# Reshaping a minibinder against an actinomycete N-acetyltransferase

Target, an N-acetyltransferase from Actinomycetes (possibly a single domain): MTATDQGRTLLRDGRTLTWERTSWDDPRGEALRTAMDAEIGPRYATLRGDSPRPAPPTTEDVAFLLLALVDGEVAATGTLRRLPDRWEVKRLFIDAGHRRLGLASAVLEQLEEGAREQGATELFLQTGNRQPEAIALYERQGWERVPVFAPYDPADGISVCFRKPLPA

Starting minibinder, 73 residues: MRVYRTLKEIYEELLEKAREEGVTFEEFKEAFDETLKENGIDVDMNEEAFRYWYDQLMDGVTFDDLIEDVVHE

Modelled complex:
Amino acid sequence: MTATDQGRTLLRDGRTLTWERTSWDDPRGEALRTAMDAEIGPRYATLRGDSPRPAPPTTEDVAFLLLALVDGEVAATGTLRRLPDRWEVKRLFIDAGHRRLGLASAVLEQLEEGAREQGATELFLQTGNRQPEAIALYERQGWERVPVFAPYDPADGISVCFRKPLPA
Amino acid sequence: MRVYRTLKEIYEELLEKAREEGVTFEEFKEAFDETLKENGIDVDMNEEAFRYWYDQLMDGVTFDDLIEDVVHE
Repeated sequence: MTATDQGRTLLRDGRTLTWERTSWDDPRGEALRTAMDAEIGPRYATLRGDSPRPAPPTTEDVAFLLLALVDGEVAATGTLRRLPDRWEVKRLFIDAGHRRLGLASAVLEQLEEGAREQGATELFLQTGNRQPEAIALYERQGWERVPVFAPYDPADGISVCFRKPLPA
Repeated sequence: MRVYRTLKEIYEELLEKAREEGVTFEEFKEAFDETLKENGIDVDMNEEAFRYWYDQLMDGVTFDDLIEDVVHE
């Protein structure tokens, strides 16, 4: 038996990428999400204010939180959750010290595979209109724009939504 | 003959210009914003978002590497 086939990958700088699926409340995920909020928040400060927000993911609706580990250090995260009528990717973030390694597309591929394992035939996400880098990544990775879907508000002036088919 | 440029194409053009002669923030912002509008991309970038992209450009970061730095809400 080979050592875990679940993603021992050599990165272009020679470091080793491995994967861990864990729960939504894992403190490592919380730390990355806190860093994410601090980094991206200023882009939206004048738009969002105190407007109501969709309920965040919970331990009950999250299938798993994914961690990318680079030489054993937590480097990136993403989340697969179930909405009432669809599978959704949430909270994709790459630690500032682990960028330019292809980790965002790698996290997406792992989440797509996890969604297939759940029987998903398509996957959705929402991002913000002040993140052209995210929009460009999703388009490059085969995601297509779709109308804003619940629980996001089409009138919020922020939401950009995508769908990707997951053929078997 | 004129065709609409993609975000990648304008970014890589500006990256080469930055290497050869420099690019100001205002020059970057004008060109990039125009390209967004030409492509019908409904993106409302503010100063912080333009500054982030500009800083990456001036550091010599390629478009493909830049978009791998994704932050997603």

The site centred on target strands at Val89–Ile94 and Leu125–Thr127, which received the binder's C-terminal tail. Beside them, the target helix from Pro132 to Arg140 offered a partly nonpolar face to the binder's third and fourth helices. Target Arg12, Arg43, Arg99, Arg100 and Arg130 surrounded the site with positive charge.

All structures and outcomes here came from computation, with nothing measured in the laboratory. Each step changed the running best binder and was compared with it.

## Step 1: Met58Gln + Val71Ala

Predicted affinity fell with Met58Gln + Val71Ala. Binder position 58 had no stable contact either way. Ala71 still met target Met36, Ile40 and Phe93, but a lone methyl group probably covered this hydrophobic patch less well than valine.

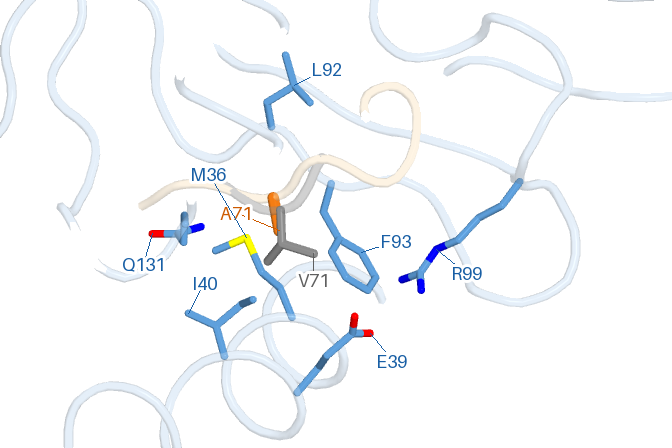
Val71Ala near target Met36, Ile40 and Phe93, with the old side chain gray, the new one orange and target residues blue. In every panel, a dashed line is a polar contact in that particular model; the description keeps to bonds found in a majority of the models.

## Step 2: Glu48Asp + Tyr52Leu

Glu48Asp + Tyr52Leu was predicted to be harmful. Both original residues, on the binder's third helix, had only grazed the target around Arg43. The variant could not be placed reliably, and such faint contacts did not explain why.

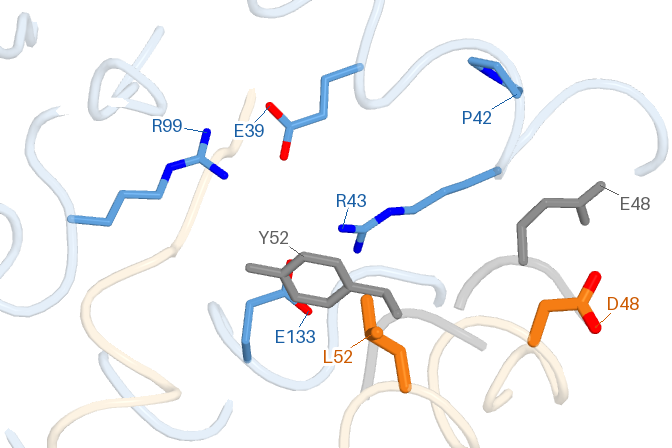
Glu48Asp + Tyr52Leu near target Pro42, Arg43, Arg99 and Glu133.

## Step 3: Val71Asn + His72Ile

With Val71Asn + His72Ile, predicted affinity fell sharply, and no dependable binding geometry emerged. In the tail, Val71 had occupied a hydrophobic patch, while His72 had hydrogen-bonded to the backbone of target Gln126. Polar asparagine and nonpolar isoleucine plausibly mismatched those respective settings.

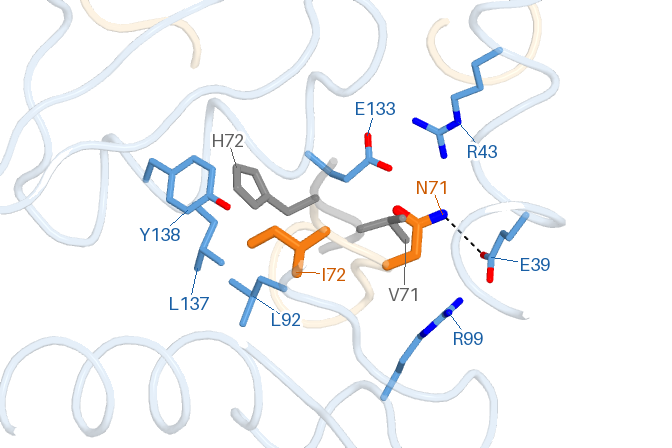
Val71Asn + His72Ile near target Glu39, Leu92 and Tyr138.

## Step 4: Asp33Leu + His72Gln

Predicted affinity rose greatly with Asp33Leu + His72Gln, which became the running best. Gln72 kept histidine's hydrogen bonds to the backbone of target Leu92 and Gln126, adding others to Tyr138 and the backbone of Val89 and Arg91. The binder's N-terminus also reached target Ile135, Glu139 and Arg140.

A flexible amide that donates and accepts hydrogen bonds seemed suited to these strands. However, although position 33 in the binder's second helix made no lasting contact, an indirect contribution could not be excluded.

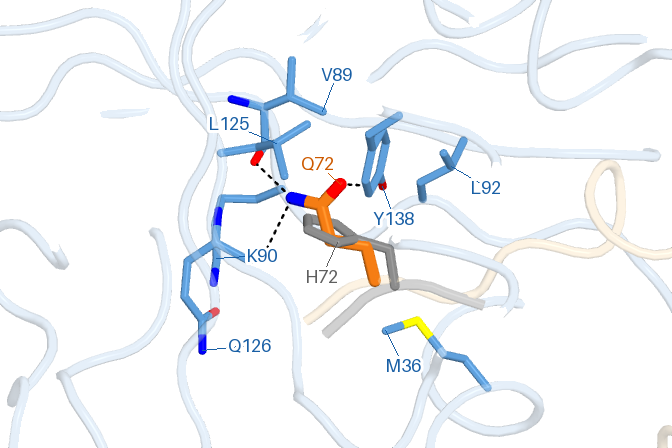
His72Gln among target Val89, Leu92, Gln126 and Tyr138.

## Step 5: Asp64Gln + Asp69Asn + Glu73Gln

Asp64Gln + Asp69Asn + Glu73Gln was predicted to be helpful and was carried forward. On the fourth helix, Gln64 traded a salt bridge with target Arg140 for a hydrogen bond, and Asn69 stayed against target Arg99. Gln73 removed a negative charge near target Asp37. Relief of that repulsion may have helped, though the changes were not separated.

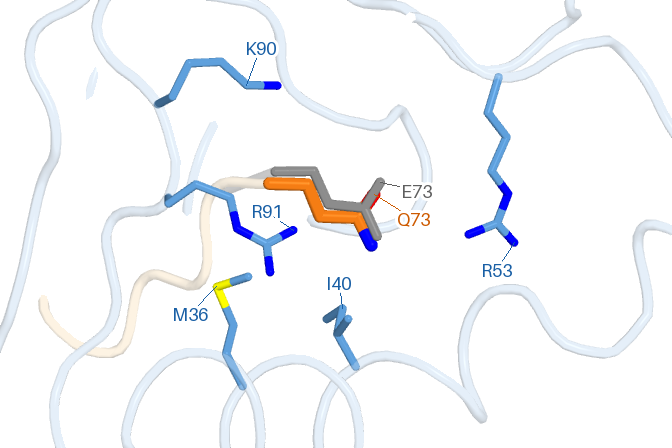
Glu73Gln near target Met36, Lys90 and Arg91.

## Step 6: Val43Leu + Asp44Leu + Gln73Tyr

A large fall in predicted affinity followed Val43Leu + Asp44Leu + Gln73Tyr. In the binder's middle loop, Leu43 preserved contact with target Pro132. Leu44 kept the backbone bond to target Asn129 but lost the salt bridge to Arg130, a likely cost. At the tail's tip, Tyr73 gained contacts with target Tyr44 and Arg91 without rescuing the design.

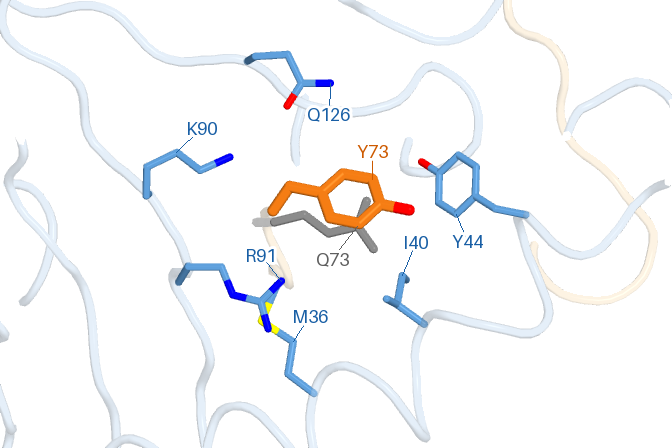
Gln73Tyr near target Tyr44, Lys90 and Arg91.

## Step 7: Asn46Asp + Val70Tyr

Asn46Asp + Val70Tyr was predicted to be very harmful. Val70 had nestled among target Leu92, Ala134 and Leu137. Tyrosine, presumably too bulky for that pocket, lay instead by target Glu39, Ile40 and Arg43, and neighbouring binder Val71 lost part of its packing. In the middle loop, Asp46 gave up asparagine's hydrogen bond to the target Arg43 backbone.

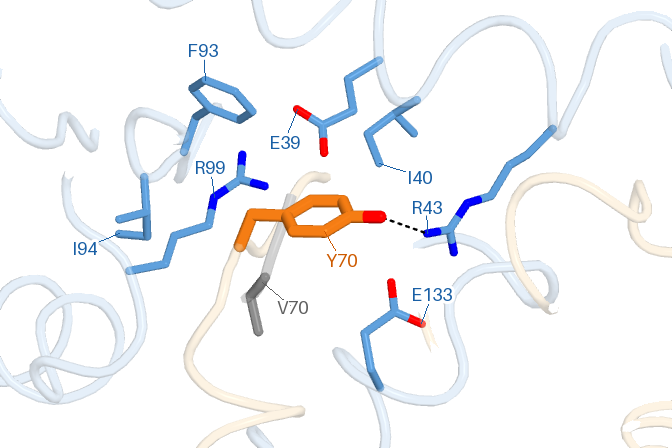
Val70Tyr near target Glu39, Ile40 and Arg43.

## Step 8: Ala49Val + Val70Met

Predicted affinity rose with Ala49Val + Val70Met, making this the running best. On the third helix, alanine had touched only target Arg43, whereas Val49 also reached Arg130 and Pro132. Unbranched, flexible Met70 stayed in valine's pocket and extended to target Ala104, Glu133 and Tyr138. Fuller packing at either position could have explained the gain.

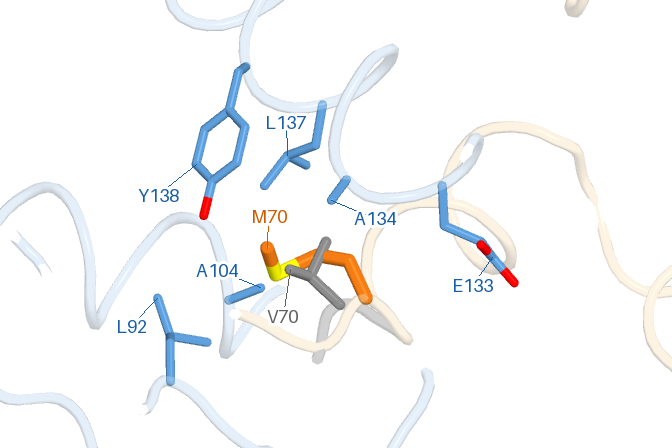
Val70Met among target Leu92, Ala104, Ala134, Leu137 and Tyr138.

## Step 9: Met70Val + Gln72His

The double reversion Met70Val + Gln72His left predicted affinity about level and was not kept. Val70 lost touch with target Glu133 and Tyr138, while His72 retained glutamine's hydrogen-bond partners. Unless the reversions offset each other, the earlier gains may have owed something to binder Leu33 and Val49.

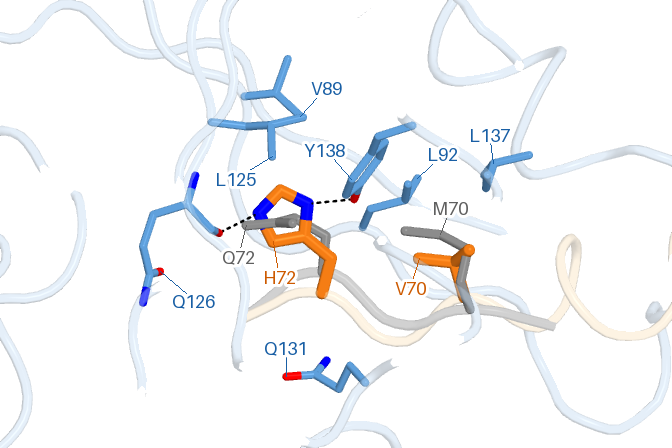
Met70Val + Gln72His near target Leu92, Gln126, Leu137 and Tyr138.

## Step 10: Val61Asp + Glu68Met + Val71Tyr

Predicted affinity fell steeply with Val61Asp + Glu68Met + Val71Tyr, and the binder's placement became uncertain. On the fourth helix, Glu68 had hydrogen-bonded to target Ala104 and Ser105 and paired with Arg140, a polar network methionine could not reproduce. Asp61 put charge where valine had leaned on target Arg100, and Tyr71 may have crowded its patch. Any of these could have contributed.

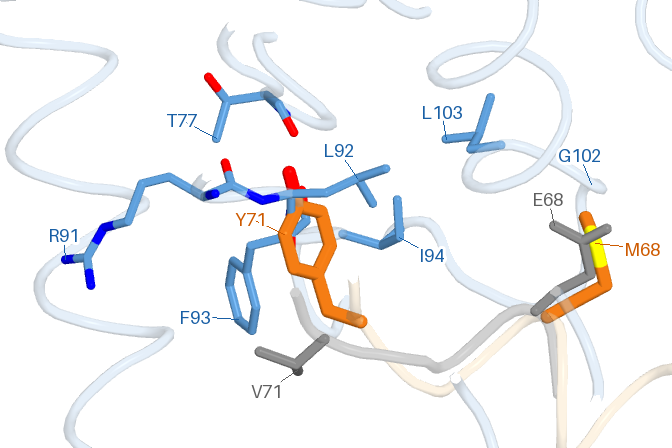
Glu68Met + Val71Tyr laid onto the earlier design's pose, near target Leu92, Phe93 and Gly102.

## Step 11: Met1Asn + Asn69Gly

Met1Asn + Asn69Gly was predicted to be harmless but did not displace the running best. Asn1 kept the bond to target Glu139, which used the binder's backbone, while Gly69 largely let go of target Arg99. Neither original side chain appeared essential.

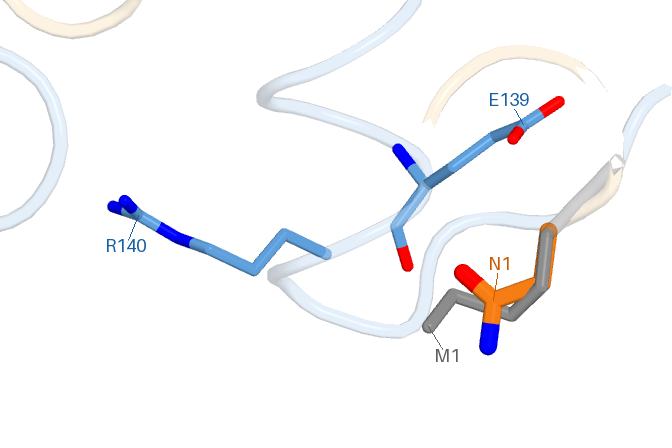
Met1Asn beside target Glu139 and Arg140.

## Step 12: Asp44Glu + Val71His

Asp44Glu + Val71His sent predicted affinity far lower. Despite keeping its charge, Glu44 lost the salt bridge to target Arg130, suggesting that length mattered. His71 remained on the hydrophobic patch and bonded to target Glu39, but binder Ile67 and Glu68 lost their hold on target Arg140. The larger ring may have shifted the fourth helix.

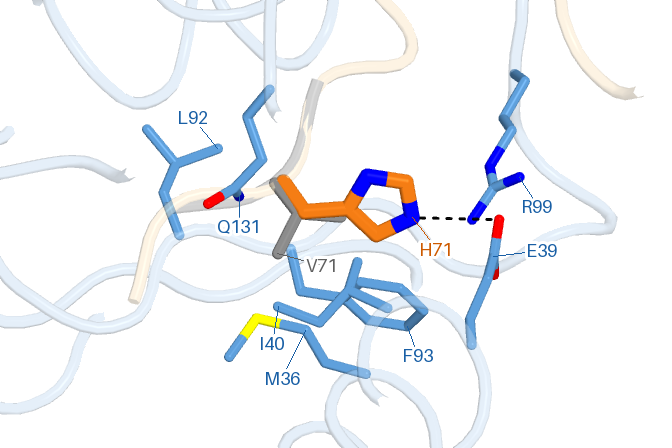
Val71His among target Met36, Glu39, Ile40 and Phe93.

## Step 13: Arg2Lys + Ile67Asn

Arg2Lys + Ile67Asn was predicted to do considerable harm. Ile67 had lain across target Glu133, Ala136, Leu137 and Arg140, of which asparagine retained only Leu137. A polar amide probably made a poor cover for this helix face. In the first helix, Lys2 also lost the backbone bond to target Glu139.

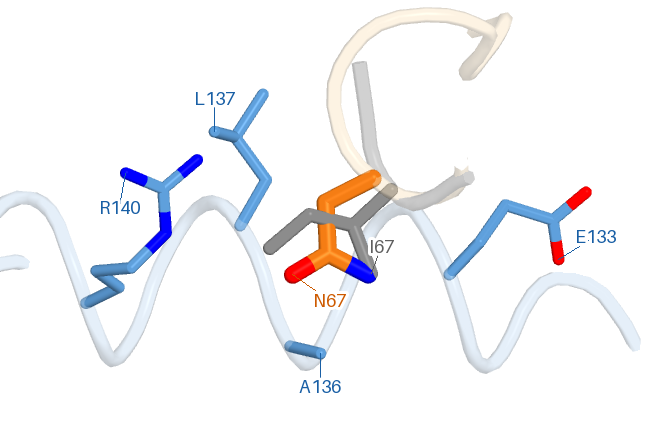
Ile67Asn against target Glu133, Ala136, Leu137 and Arg140.

## Step 14: Gln72His + Gln73Asn

Predicted affinity hardly moved with Gln72His + Gln73Asn, so the running best stood. The tail lost hydrogen bonds to target Arg91 and Tyr138 but kept those to Lys90, Leu92 and Gln126. These, with histidine's packing, apparently sufficed.

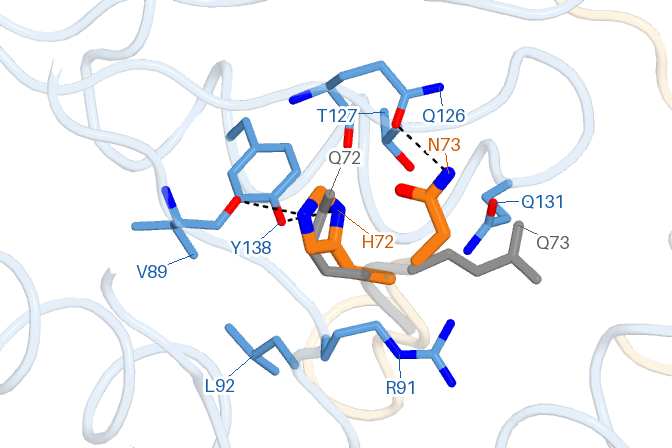
Gln72His + Gln73Asn near target Arg91, Leu92, Gln126 and Tyr138.

## Step 15: Gln72His + Gln73Asp

Gln72His + Gln73Asp was predicted to be roughly neutral and was not adopted. Here His72 preserved the bonds to target Arg91 and Tyr138. Asp73 formed a salt bridge with target Arg91 but sat near acidic Asp37, so attraction and repulsion may have cancelled.

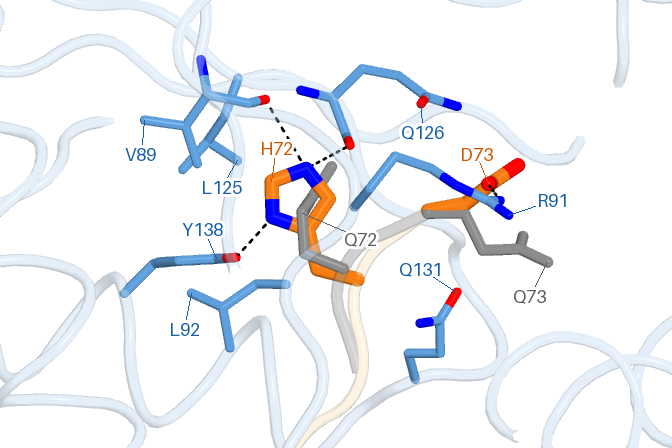
Gln72His + Gln73Asp near target Val89, Arg91, Leu92 and Tyr138.

## Step 16: Arg2His + Asp44Ser

With Arg2His + Asp44Ser, predicted affinity fell. Both positions kept their backbone bonds, His2 to target Glu139 and Ser44 to target Asn129. Small, uncharged serine lost aspartate's packing and its salt bridge to target Arg130, the likelier source of the decline.

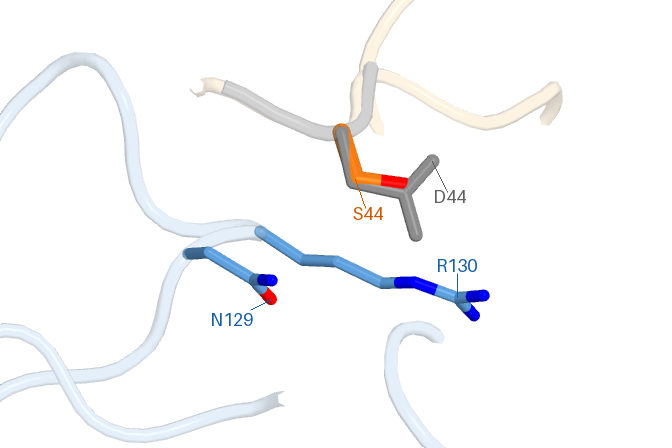
Asp44Ser beside target Asn129 and Arg130.

## Step 17: Val3Lys + Gln73Glu

Val3Lys + Gln73Glu was predicted to be strongly harmful. Val3 had rested on target Ile135 and Glu139. Charged lysine found no stable contact, and its binder neighbours lost contacts too, as though the N-terminus had lifted away. Glu73 held target Lys90 but lost Ile40 and Arg91, so either end could have been responsible.

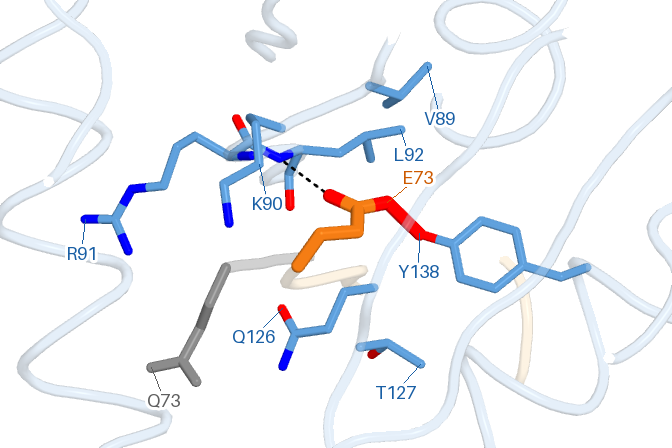
Gln73Glu near target Lys90, Arg91 and Leu92.

## Step 18: Asp44Met + Gln72Asp + Gln73Glu

Predicted affinity dropped with Asp44Met + Gln72Asp + Gln73Glu. Met44 touched target Arg130 but could not pair with its charge. Shorter Asp72 bonded to target Thr127 and Tyr138 while losing Arg91 and Gln126. A new salt bridge from Glu73 to target Arg48 apparently did not make up for these losses.

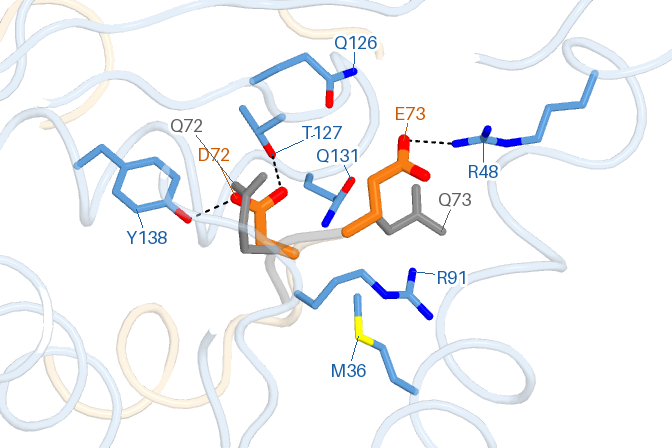
Gln72Asp + Gln73Glu near target Arg48, Arg91, Thr127 and Tyr138.

## The final design and what the target wants

The best design came from step 8 and had far higher predicted affinity than the start. It carried Asp33Leu + Ala49Val + Asp64Gln + Asp69Asn + Val70Met + His72Gln + Glu73Gln.

Final sequence: MRVYRTLKEIYEELLEKAREEGVTFEEFKEAFLETLKENGIDVDMNEEVFRYWYDQLMDGVTFQDLIENMVQQ

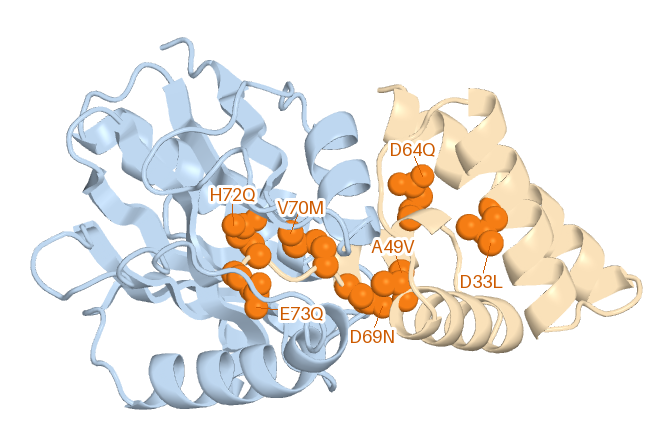
The final complex, with the target pale blue, the binder pale orange and side chains that differ from the start as orange spheres.

Because changes always came in groups, preferences at single positions remained inferences. The predictions favored a binder tail whose backbone bonded to the target strands, with methionine or valine at 70, valine at 71, and glutamine or histidine at 72. Position 73 accepted glutamine, asparagine or aspartate, and positions 1 and 69 seemed tolerant.

Beyond the tail, they favored hydrophobic Val3, Val49 and Ile67 along the target's Pro132–Arg140 helix, together with two well-placed acids: Asp44 for target Arg130, and Glu68 for target Ala104, Ser105 and Arg140. Neutral amides served at binder positions 64 and 69.

The predictions disfavored designs that replaced Asp44, even with glutamate, put polar or charged residues at 3 or 67, removed the acid at 68, placed tyrosine at 70, or made position 71 smaller, polar or aromatic.